Reshaping a minibinder against a cupin protein

The target was a cupin domain-containing protein from Armatimonadota, of which this sequence may be a single domain: MSAAVFKVEEIEADRPIDKLTRRRVFGSHMLWAHVQLAKGCVVQSHSHPNEQIAFVVSGSVLWKLGQPGSEDYREVVVEGGTAIHLPSDFPHGVEALEDSLVLDVLSPPGEMGVDRQGNS

The starting design was a minibinder of 68 residues: GLENLTPRERAWVRALEAGVETAPRTFGKNKLQWDQFENVLLTFVREMSDPSAVRALLARFRALRAAQ

In silico complex, binder last:
């Protein structure tokens, strides 16, 4: 197996929900996603068995962490240079306060939270 | 299939299954994504001590791909 090089601009994008453009690379054990969120993009709270690390490259993203209404629920505004670790099945949602770029790594590869919008 | 798996391995199988189920909608005609995710499933078939659940997912994935 050889290393492969992907230029993001050459990866075909999809738009799983309004205001969100996604480009993905699947490795054998992890999924990497380049996610552009236009201002006002909302990914409603969800969970998934994949473990996730998100990194906000630029912009301003409101992270809604934990089950809404629970004692441990909190909201955090995250700007560039910040990573968020989401354990398996940990509830989370996001809202883009500005045009934002987020890089996500999920393991194992599979669906992402944006693929569950409207199926909760 | 799942009774021989650890809780972490069961979470892996749930995640892989979700990937298989959403592939027609989210991969569409993107041959690279279909190829890459097939390799994910093949990797887990080779690496898990009890691959029966993932082997079933691989078969289902190939059927979905052929239907595209």
């Amino acid at each position: 197996m050889s290393a492969a090089v992907f230029k993001v601009e050459e990866i075909e994008a999809d738009r799983p929900i309004d205001k969100l453009t996604r480009r993905r690379v699947f490795g054998s054990h992890m999924l990497w996603a380049h996610v552009q969120l236009a201002k006002g993009c909302v990914v409603q709270s969800h969970s998934h068995p994949n473990e996730q690390i998100a990194f906000v490259v630029s912009g301003s993203v409101l992270w809604k962490l934990g089950q809404p209404g629970s004692e441990d629920y909190r909201e955090v505004v995250v700007e560039g240079g910040t990573a968020i670790h989401l354990p398996s099945d940990f509830p989370h949602g996001v809202e883009a306060l500005e045009d934002s770029l987020v890089l996500d790594v999920l393991s194992p590869p599979g669906e992402m939270g944006v693929d569950r919008q409207g199926n909760s | 299939g799942l009774e021989n798996l650890t809780p972490r391995e069961r979470a892996w199988v749930r995640a892989l299954e979700a990937g298989v189920e959403t592939a027609p909608r989210t991969f569409g005609k993107n041959k690279l994504q279909w190829d890459q995710f097939e390799n994910v499933l093949l990797t887990f078939v080779r690496e898990m001590s009890d691959p029966s659940a993932v082997r079933a997912l691989l078969a289902r994935f190939r059927a979905l791909r052929a239907a595209q």

The design met the target with two helices. On the first, W12, R14 and A15 sat against the target's loops at P49 and P108, with R14 forming a salt bridge to the target's D89. Farther along, A18 and T22 lay against the target's E111, while T26 and F27 reached the strand carrying its R24 and F26. The second helix, from Q33 to E47, ran past that strand and over the target's S28, H29 and P108 to G110. All structures and effects described here came from computation, and none was measured in an experiment.

The first variant carried V40R, on the second helix, where valine had rested against the target's S28 and P109. The predicted affinity trailed that of the starting design. The variant could not be placed on the target with confidence, so its contacts were unknown. A long, charged arginine probably fitted poorly between these loops.

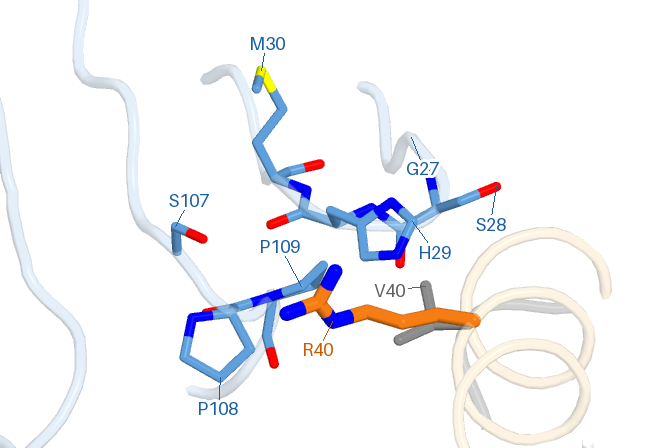
V40R laid onto the earlier design's pose near the target's S28, H29 and P109, with the old side chain gray, the new one orange and target residues blue. In every panel, a dashed line is a polar contact in that particular model; some don't hold up in repeat predictions, and the text doesn't count them.

Q36T changed a glutamine that lay against the target's F26 and hydrogen-bonded to its backbone. For the binder carrying it, association was predicted to be less favorable than for the starting design. No reliable pose emerged. Threonine is shorter and branches close to the helix backbone, so it may have been unable to make the same bond.

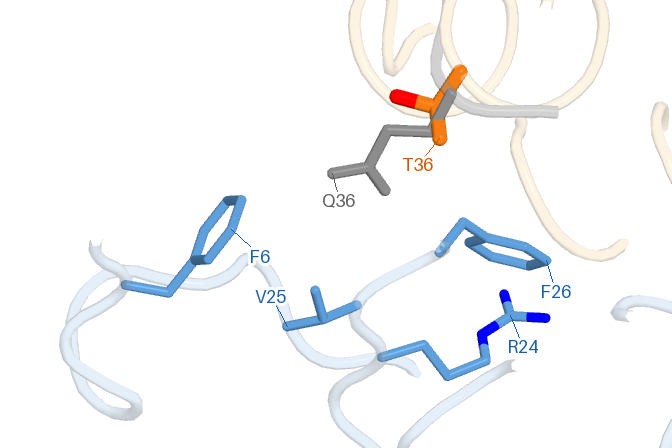
Q36T beside the target's R24, V25 and F26.

One helical turn earlier, Q33L replaced a glutamine that hydrogen-bonded to the target's R24. The change was predicted to be strongly affinity-enhancing, and the variant became the current lead. Leucine packed against both R24 and F26 of the target, while the binder's A15 gained contact with the target's N50, and its N30 with the target's E12. Arginine has a hydrocarbon stem beneath its charged tip, and next to a phenylalanine ring this likely made a patch better served by a nonpolar partner than by a hydrogen bond.

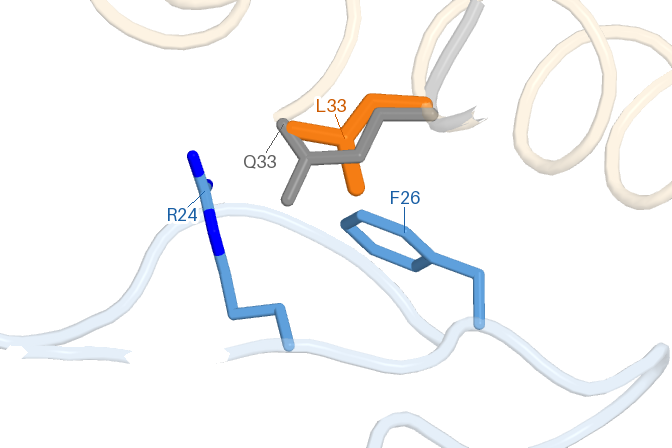
Q33L with the target's R24 and F26.

The next variant combined T26F, N30R and T43L. The backbone of T26 had hydrogen-bonded to the target's R24, the loop residue N30 had hydrogen-bonded to its E12, and T43 had sat against its S28 and H29. With these changes, the modelled complex seemed much more loosely bound than the current lead's. Its arrangement was uncertain. Three small polar residues had all grown, so crowding was plausible, but no single change could be blamed.

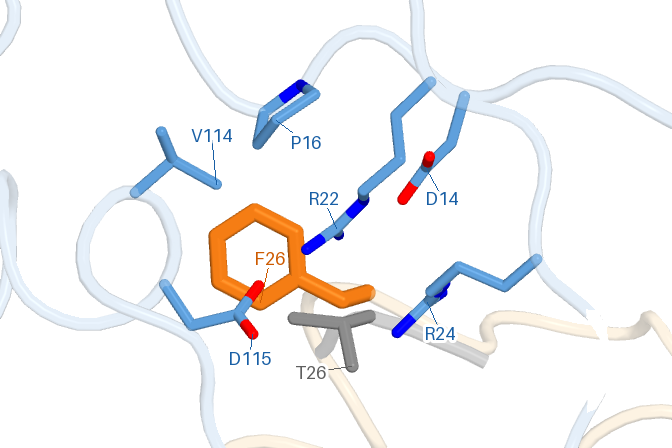
T26F among the target's D14, R22, R24 and D115.

W12Y exchanged the tryptophan resting on the target's P108 for another aromatic residue. Against the current lead, it was predicted to tie on binding, and it was not kept. Tyrosine covered the same proline, and the binder's E47 picked up packing against the target's H29. Aromatic faces pair well with proline rings, and either residue apparently served here.

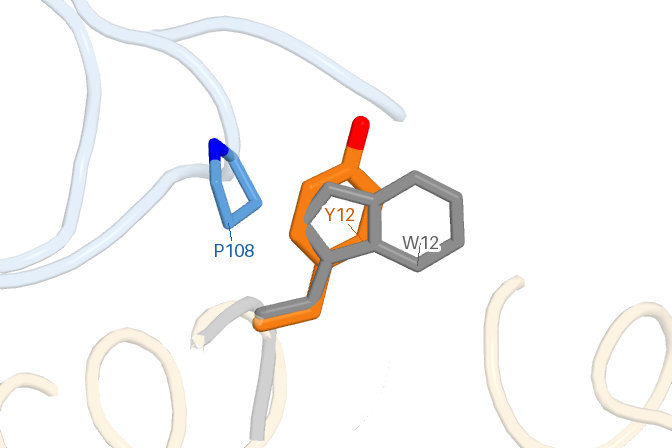
W12Y next to the target's P108.

A18G, T22S and V40A came together, each trimming a side chain. A18 and T22 had touched the target's E111, and V40 its S28 and P109. The computed affinity exceeded that of the current lead, and all three changes were carried forward. S22 and A40 kept those partners, while G18 only grazed E111. The binder's T26 now met the target's D115, and T43 gained a hydrogen bond to its S28. Smaller residues may have let the helices settle closer, consistent with the earlier result for arginine at 40, though the credit belonged to the set.

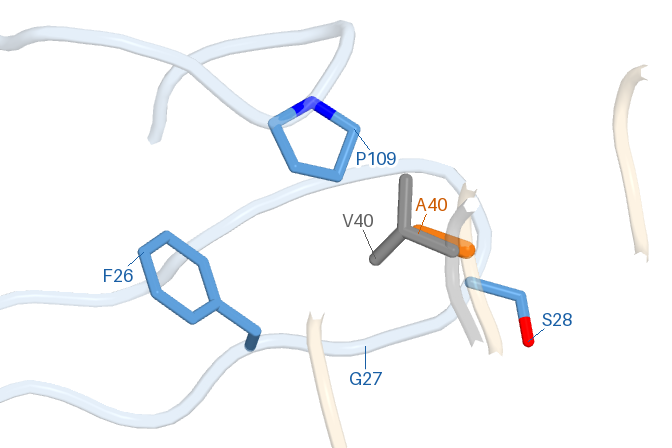
V40A near the target's G27, S28 and P109.

G18E then put an acidic side chain where glycine had made only glancing contact with the target's E111. For this binder, association was predicted to be disfavored relative to the current lead. The glutamate reached the target's P49 and formed a salt bridge with its R116, but it also came close to E111. Repulsion between the two acids may have outweighed the new contacts.

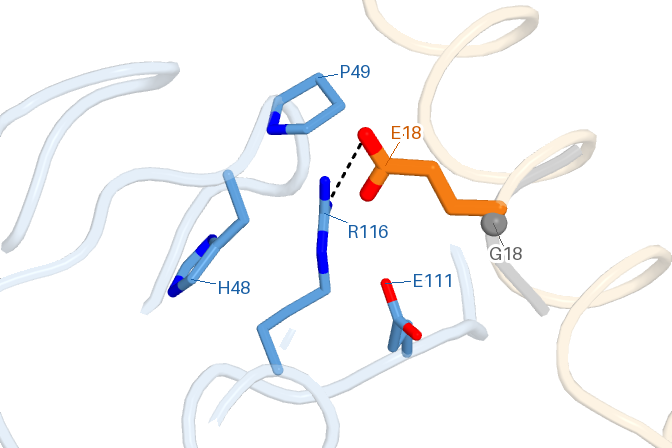
G18E among the target's P49, E111 and R116.

A15V was paired with F27W. The alanine had nestled among the target's P49, N50 and P108, and the phenylalanine had lain against its R24 and F26. The pair was predicted to be strongly affinity-reducing. The modelling gave no dependable placement. Both changes added bulk at sites that were already in contact, and either could have pushed the binder away.

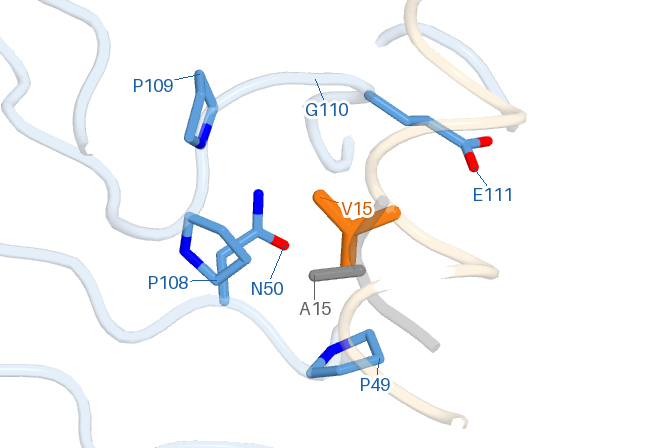
A15V with the target's P49, N50 and P108.

A15V appeared again, this time with L33S, which replaced the leucine lying against the target's R24 and F26. With these two changes, the predicted complex seemed far more loosely bound than the current lead's. Again the binder had no trustworthy position. Valine at 15 was common to both setbacks, hinting at a tight space, but it was never tried alone, and serine would also have given up the leucine's nonpolar surface.

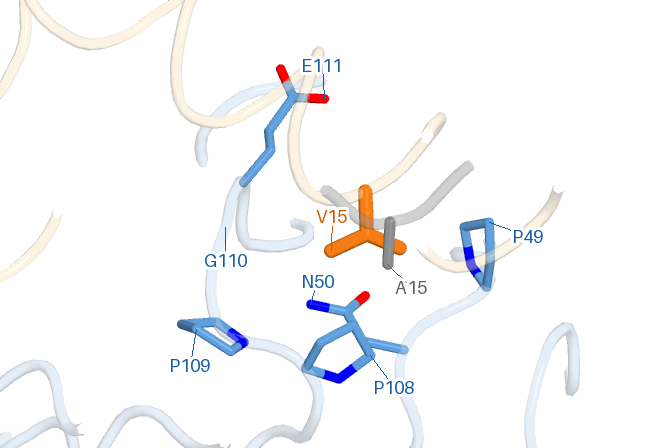
A15V amid the target's P49, N50 and P108 to E111.

A11Y, R14F and R25N all fell on the first helix. A11 had skimmed the target's P49 and S88, and R14 had touched its P49 and paired with its D89. R25 had a salt bridge to the target's E111 and a hydrogen bond to the backbone of its D115. Against the current lead, the trio was expected to lose on binding. Y11 packed against P49, S88 and D89 and hydrogen-bonded to D89, but F14 retained only P49, and N25 made no lasting contact. The binder's S22 and T26 also let go of the target's E111 and D115, although E47 gained packing on its H29. Losing both salt bridges probably cost more than the tyrosine supplied.

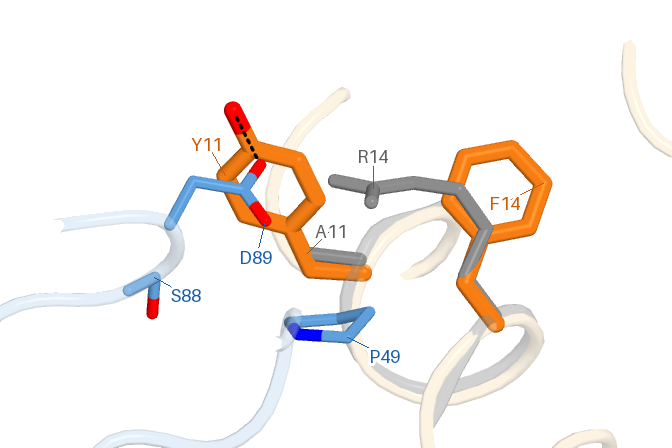
A11Y and R14F near the target's P49, S88 and D89.

Another variant joined A15P, at the alanine among the target's P49, N50 and P108, with F44E, at a phenylalanine packed against its H29 and P108. The predicted affinity fell far below that of the current lead. How the chains would meet was left unresolved. Proline can disrupt a helix, and glutamate put a charge where a nonpolar ring had been, so either could have been responsible.

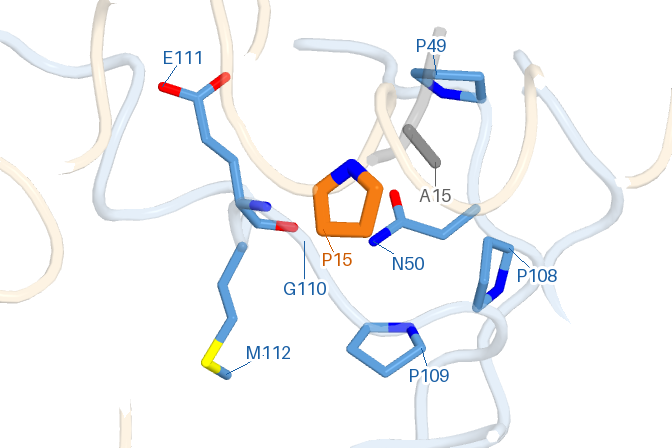
A15P laid onto the earlier design's pose, near the target's P49, N50 and P108.

F44Q changed that same phenylalanine alone. Association of this binder with the target was computed to be less favorable than for the current lead. Glutamine hydrogen-bonded to the backbone of the target's S28 but no longer packed on its H29 and P108, and the binder's T43 lost H29 too. The new bond apparently could not replace a broad ring surface.

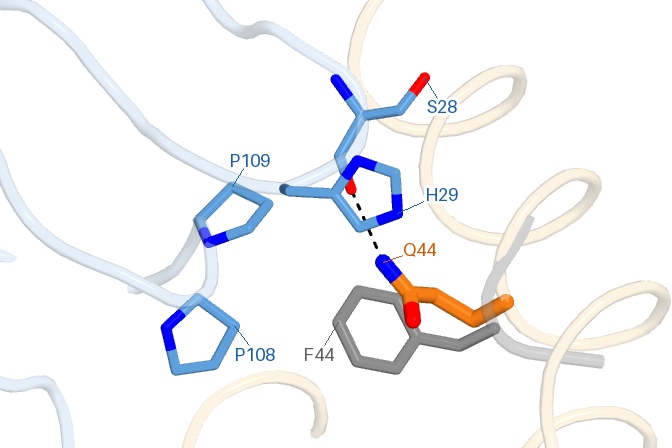
F44Q with the target's S28, H29 and P108.

F44Y instead added a hydroxyl to the ring that lay against the target's H29 and P108. It was predicted to be affinity-neutral, and the current lead stayed as it was. Tyrosine preserved both contacts, though the binder's T43 lost its hydrogen bond to the target's S28. Taken with the glutamine result, this suggested that the aromatic ring was what mattered.

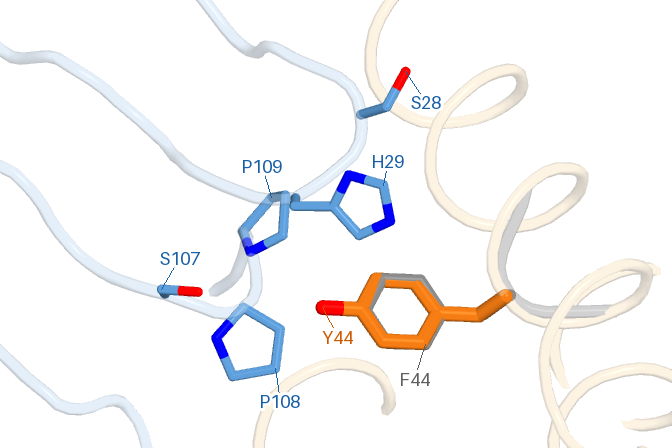
F44Y beside the target's H29, P108 and P109.

A11R was then combined with W12Y. The alanine had been at the fringe of the target's P49 and S88, and the tryptophan on its P108. With both changes, the modelled complex seemed more tightly bound, and this variant became the current lead. Y12 stayed on the proline, and the binder's E47 again gained packing against the target's H29. R11 only brushed the target's P49, S88 and D89, so direct contacts explained little. Since W12Y had been neutral in an earlier design, attraction between the arginine and D89 was a plausible contributor, though A11R was not tested alone.

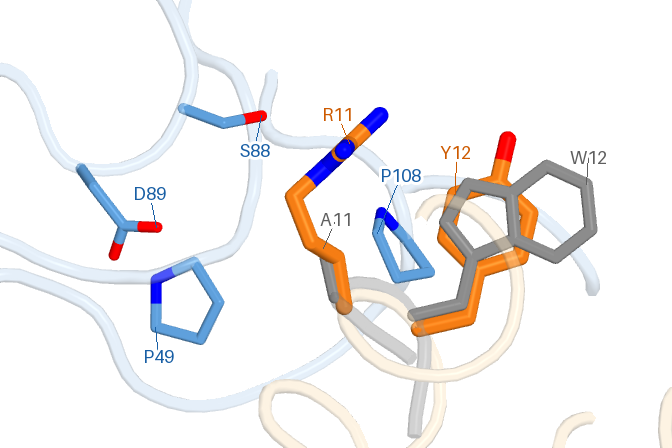
A11R and W12Y with the target's P49, S88, D89 and P108.

R11E reversed the charge of the residue hovering by the target's P49, S88 and D89. Against the current lead, it was predicted to lose on binding. The glutamate sat near D89, placing two negative charges together. This supported the idea that charge mattered at position 11 even without close packing.

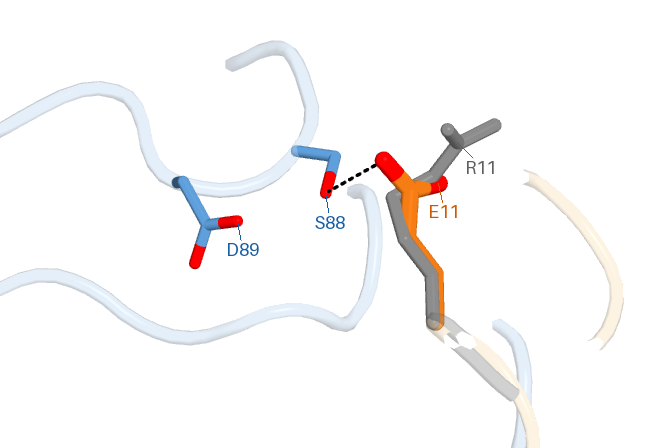
R11E near the target's S88 and D89.

L33R and F44L came as a pair, replacing the leucine on the target's R24 and F26 and the phenylalanine on its H29 and P108. Their computed affinity trailed the current lead's by a wide margin. No convincing pose was found. Arginine at 33 would have faced the target's positive R24, while leucine at 44 lacked the aromatic ring, and the two effects could not be separated.

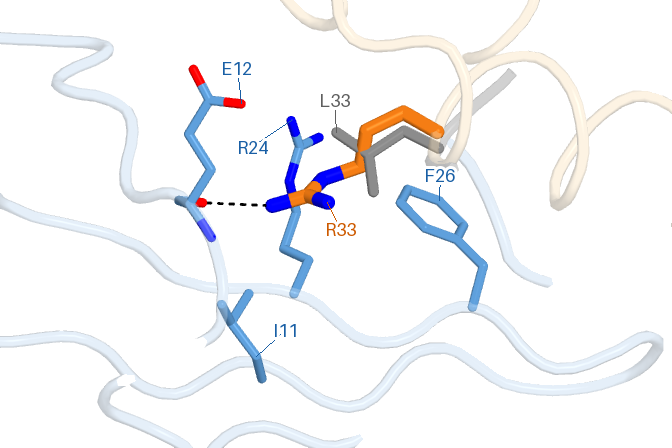
L33R with the target's E12, R24 and F26.

L32R altered a leucine near the start of the second helix that had scarcely reached the target's F6. For the binder carrying it, predicted association was favored over the current lead, and the change was kept. Arginine formed a salt bridge with the target's E12 and a hydrogen bond to the backbone of its R24. A long, basic side chain likely helped by reaching polar partners that leucine could not use.

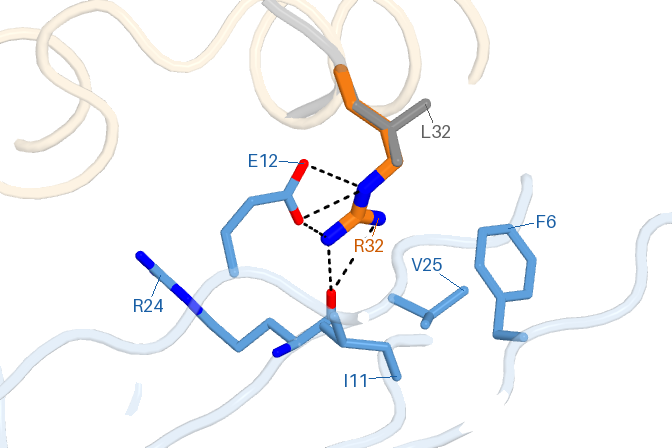
L32R among the target's F6, E12 and R24.

L16S was tried with F37P. L16 had lightly touched the target's P109, whereas F37 had packed against its F26, P109 and G110. Together they were predicted to reduce affinity sharply. The binding geometry could not be established. Proline removed a central aromatic side chain and may have bent the second helix, though the serine could also have contributed.

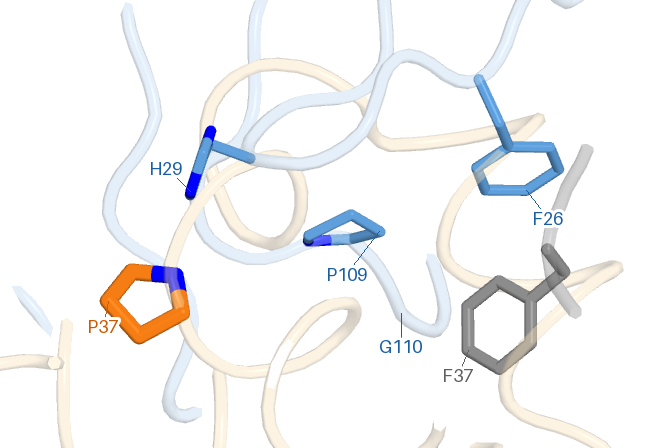
F37P laid onto the earlier design's pose, by the target's F26, P109 and G110.

L16N changed only the leucine at the edge of the target's P109. With it, the predicted complex seemed more loosely bound than the current lead's. Asparagine hydrogen-bonded to the backbone of P109, and the binder's F44 gained contact with that proline. However, S22 lost its packing and R25 its salt bridge with the target's E111, and N30 lost the target's E12. These distant losses suggested that the leucine helped hold the helices in position, which a polar residue did less well.

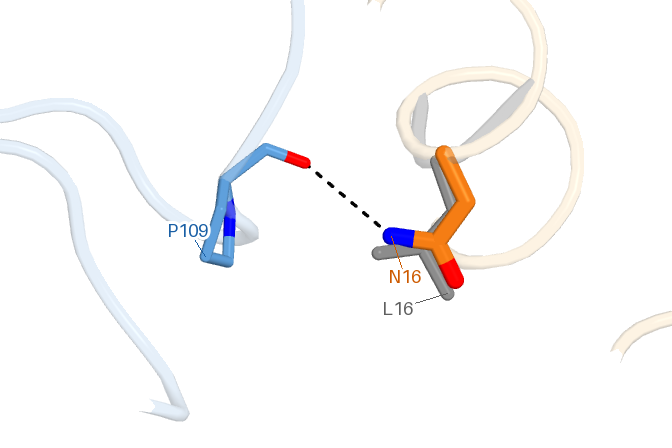
L16N beside the target's P109.

The best design overall was the L32R variant, carrying A11R, W12Y, A18G, T22S, L32R, Q33L and V40A. It had a confidently modelled interface and was predicted to bind far better than the start. Its sequence was: GLENLTPRERRYVRALEGGVESAPRTFGKNKRLWDQFENALLTFVREMSDPSAVRALLARFRALRAAQ

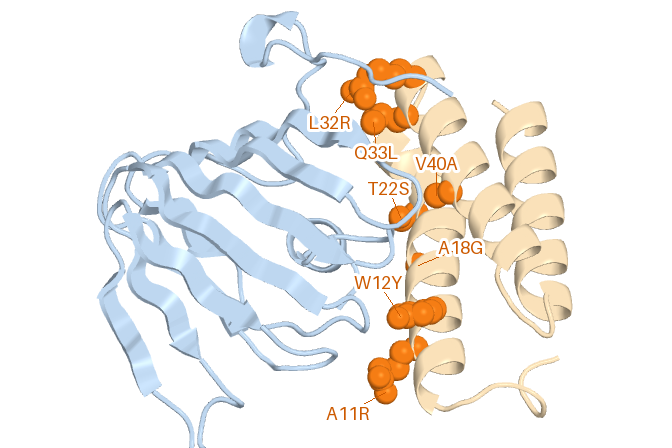
The whole final complex, with the target pale blue, the binder pale orange and the side chains that differ from the start as orange spheres.

The predictions favored a binder that covered the target's R24, F26, H29, P108 and P109 with nonpolar side chains. Leucine at binder position 33 gave the clearest single gain, alongside F27 and F37, and either aromatic tried at 12 and at 44 served against P108. Q36 supplied a backbone hydrogen bond worth keeping, and leucine was preferred at 16. Small residues were favored at 15, 18, 22 and 40, although much of that evidence came from combined changes. Around this core, the favored design set arginines at 11 and 14 near the target's D89, at 25 by its E111 and at 32 by its E12.

The predictions argued against acids at 11 or 18, arginine at 40 and polar replacements at 16 or 44. Added bulk at 15 and prolines within the helices also looked risky, though these were seen only in pairs. On this target, a new hydrogen bond or salt bridge was not enough to improve predicted binding when it came at the cost of established packing or brought like charges together.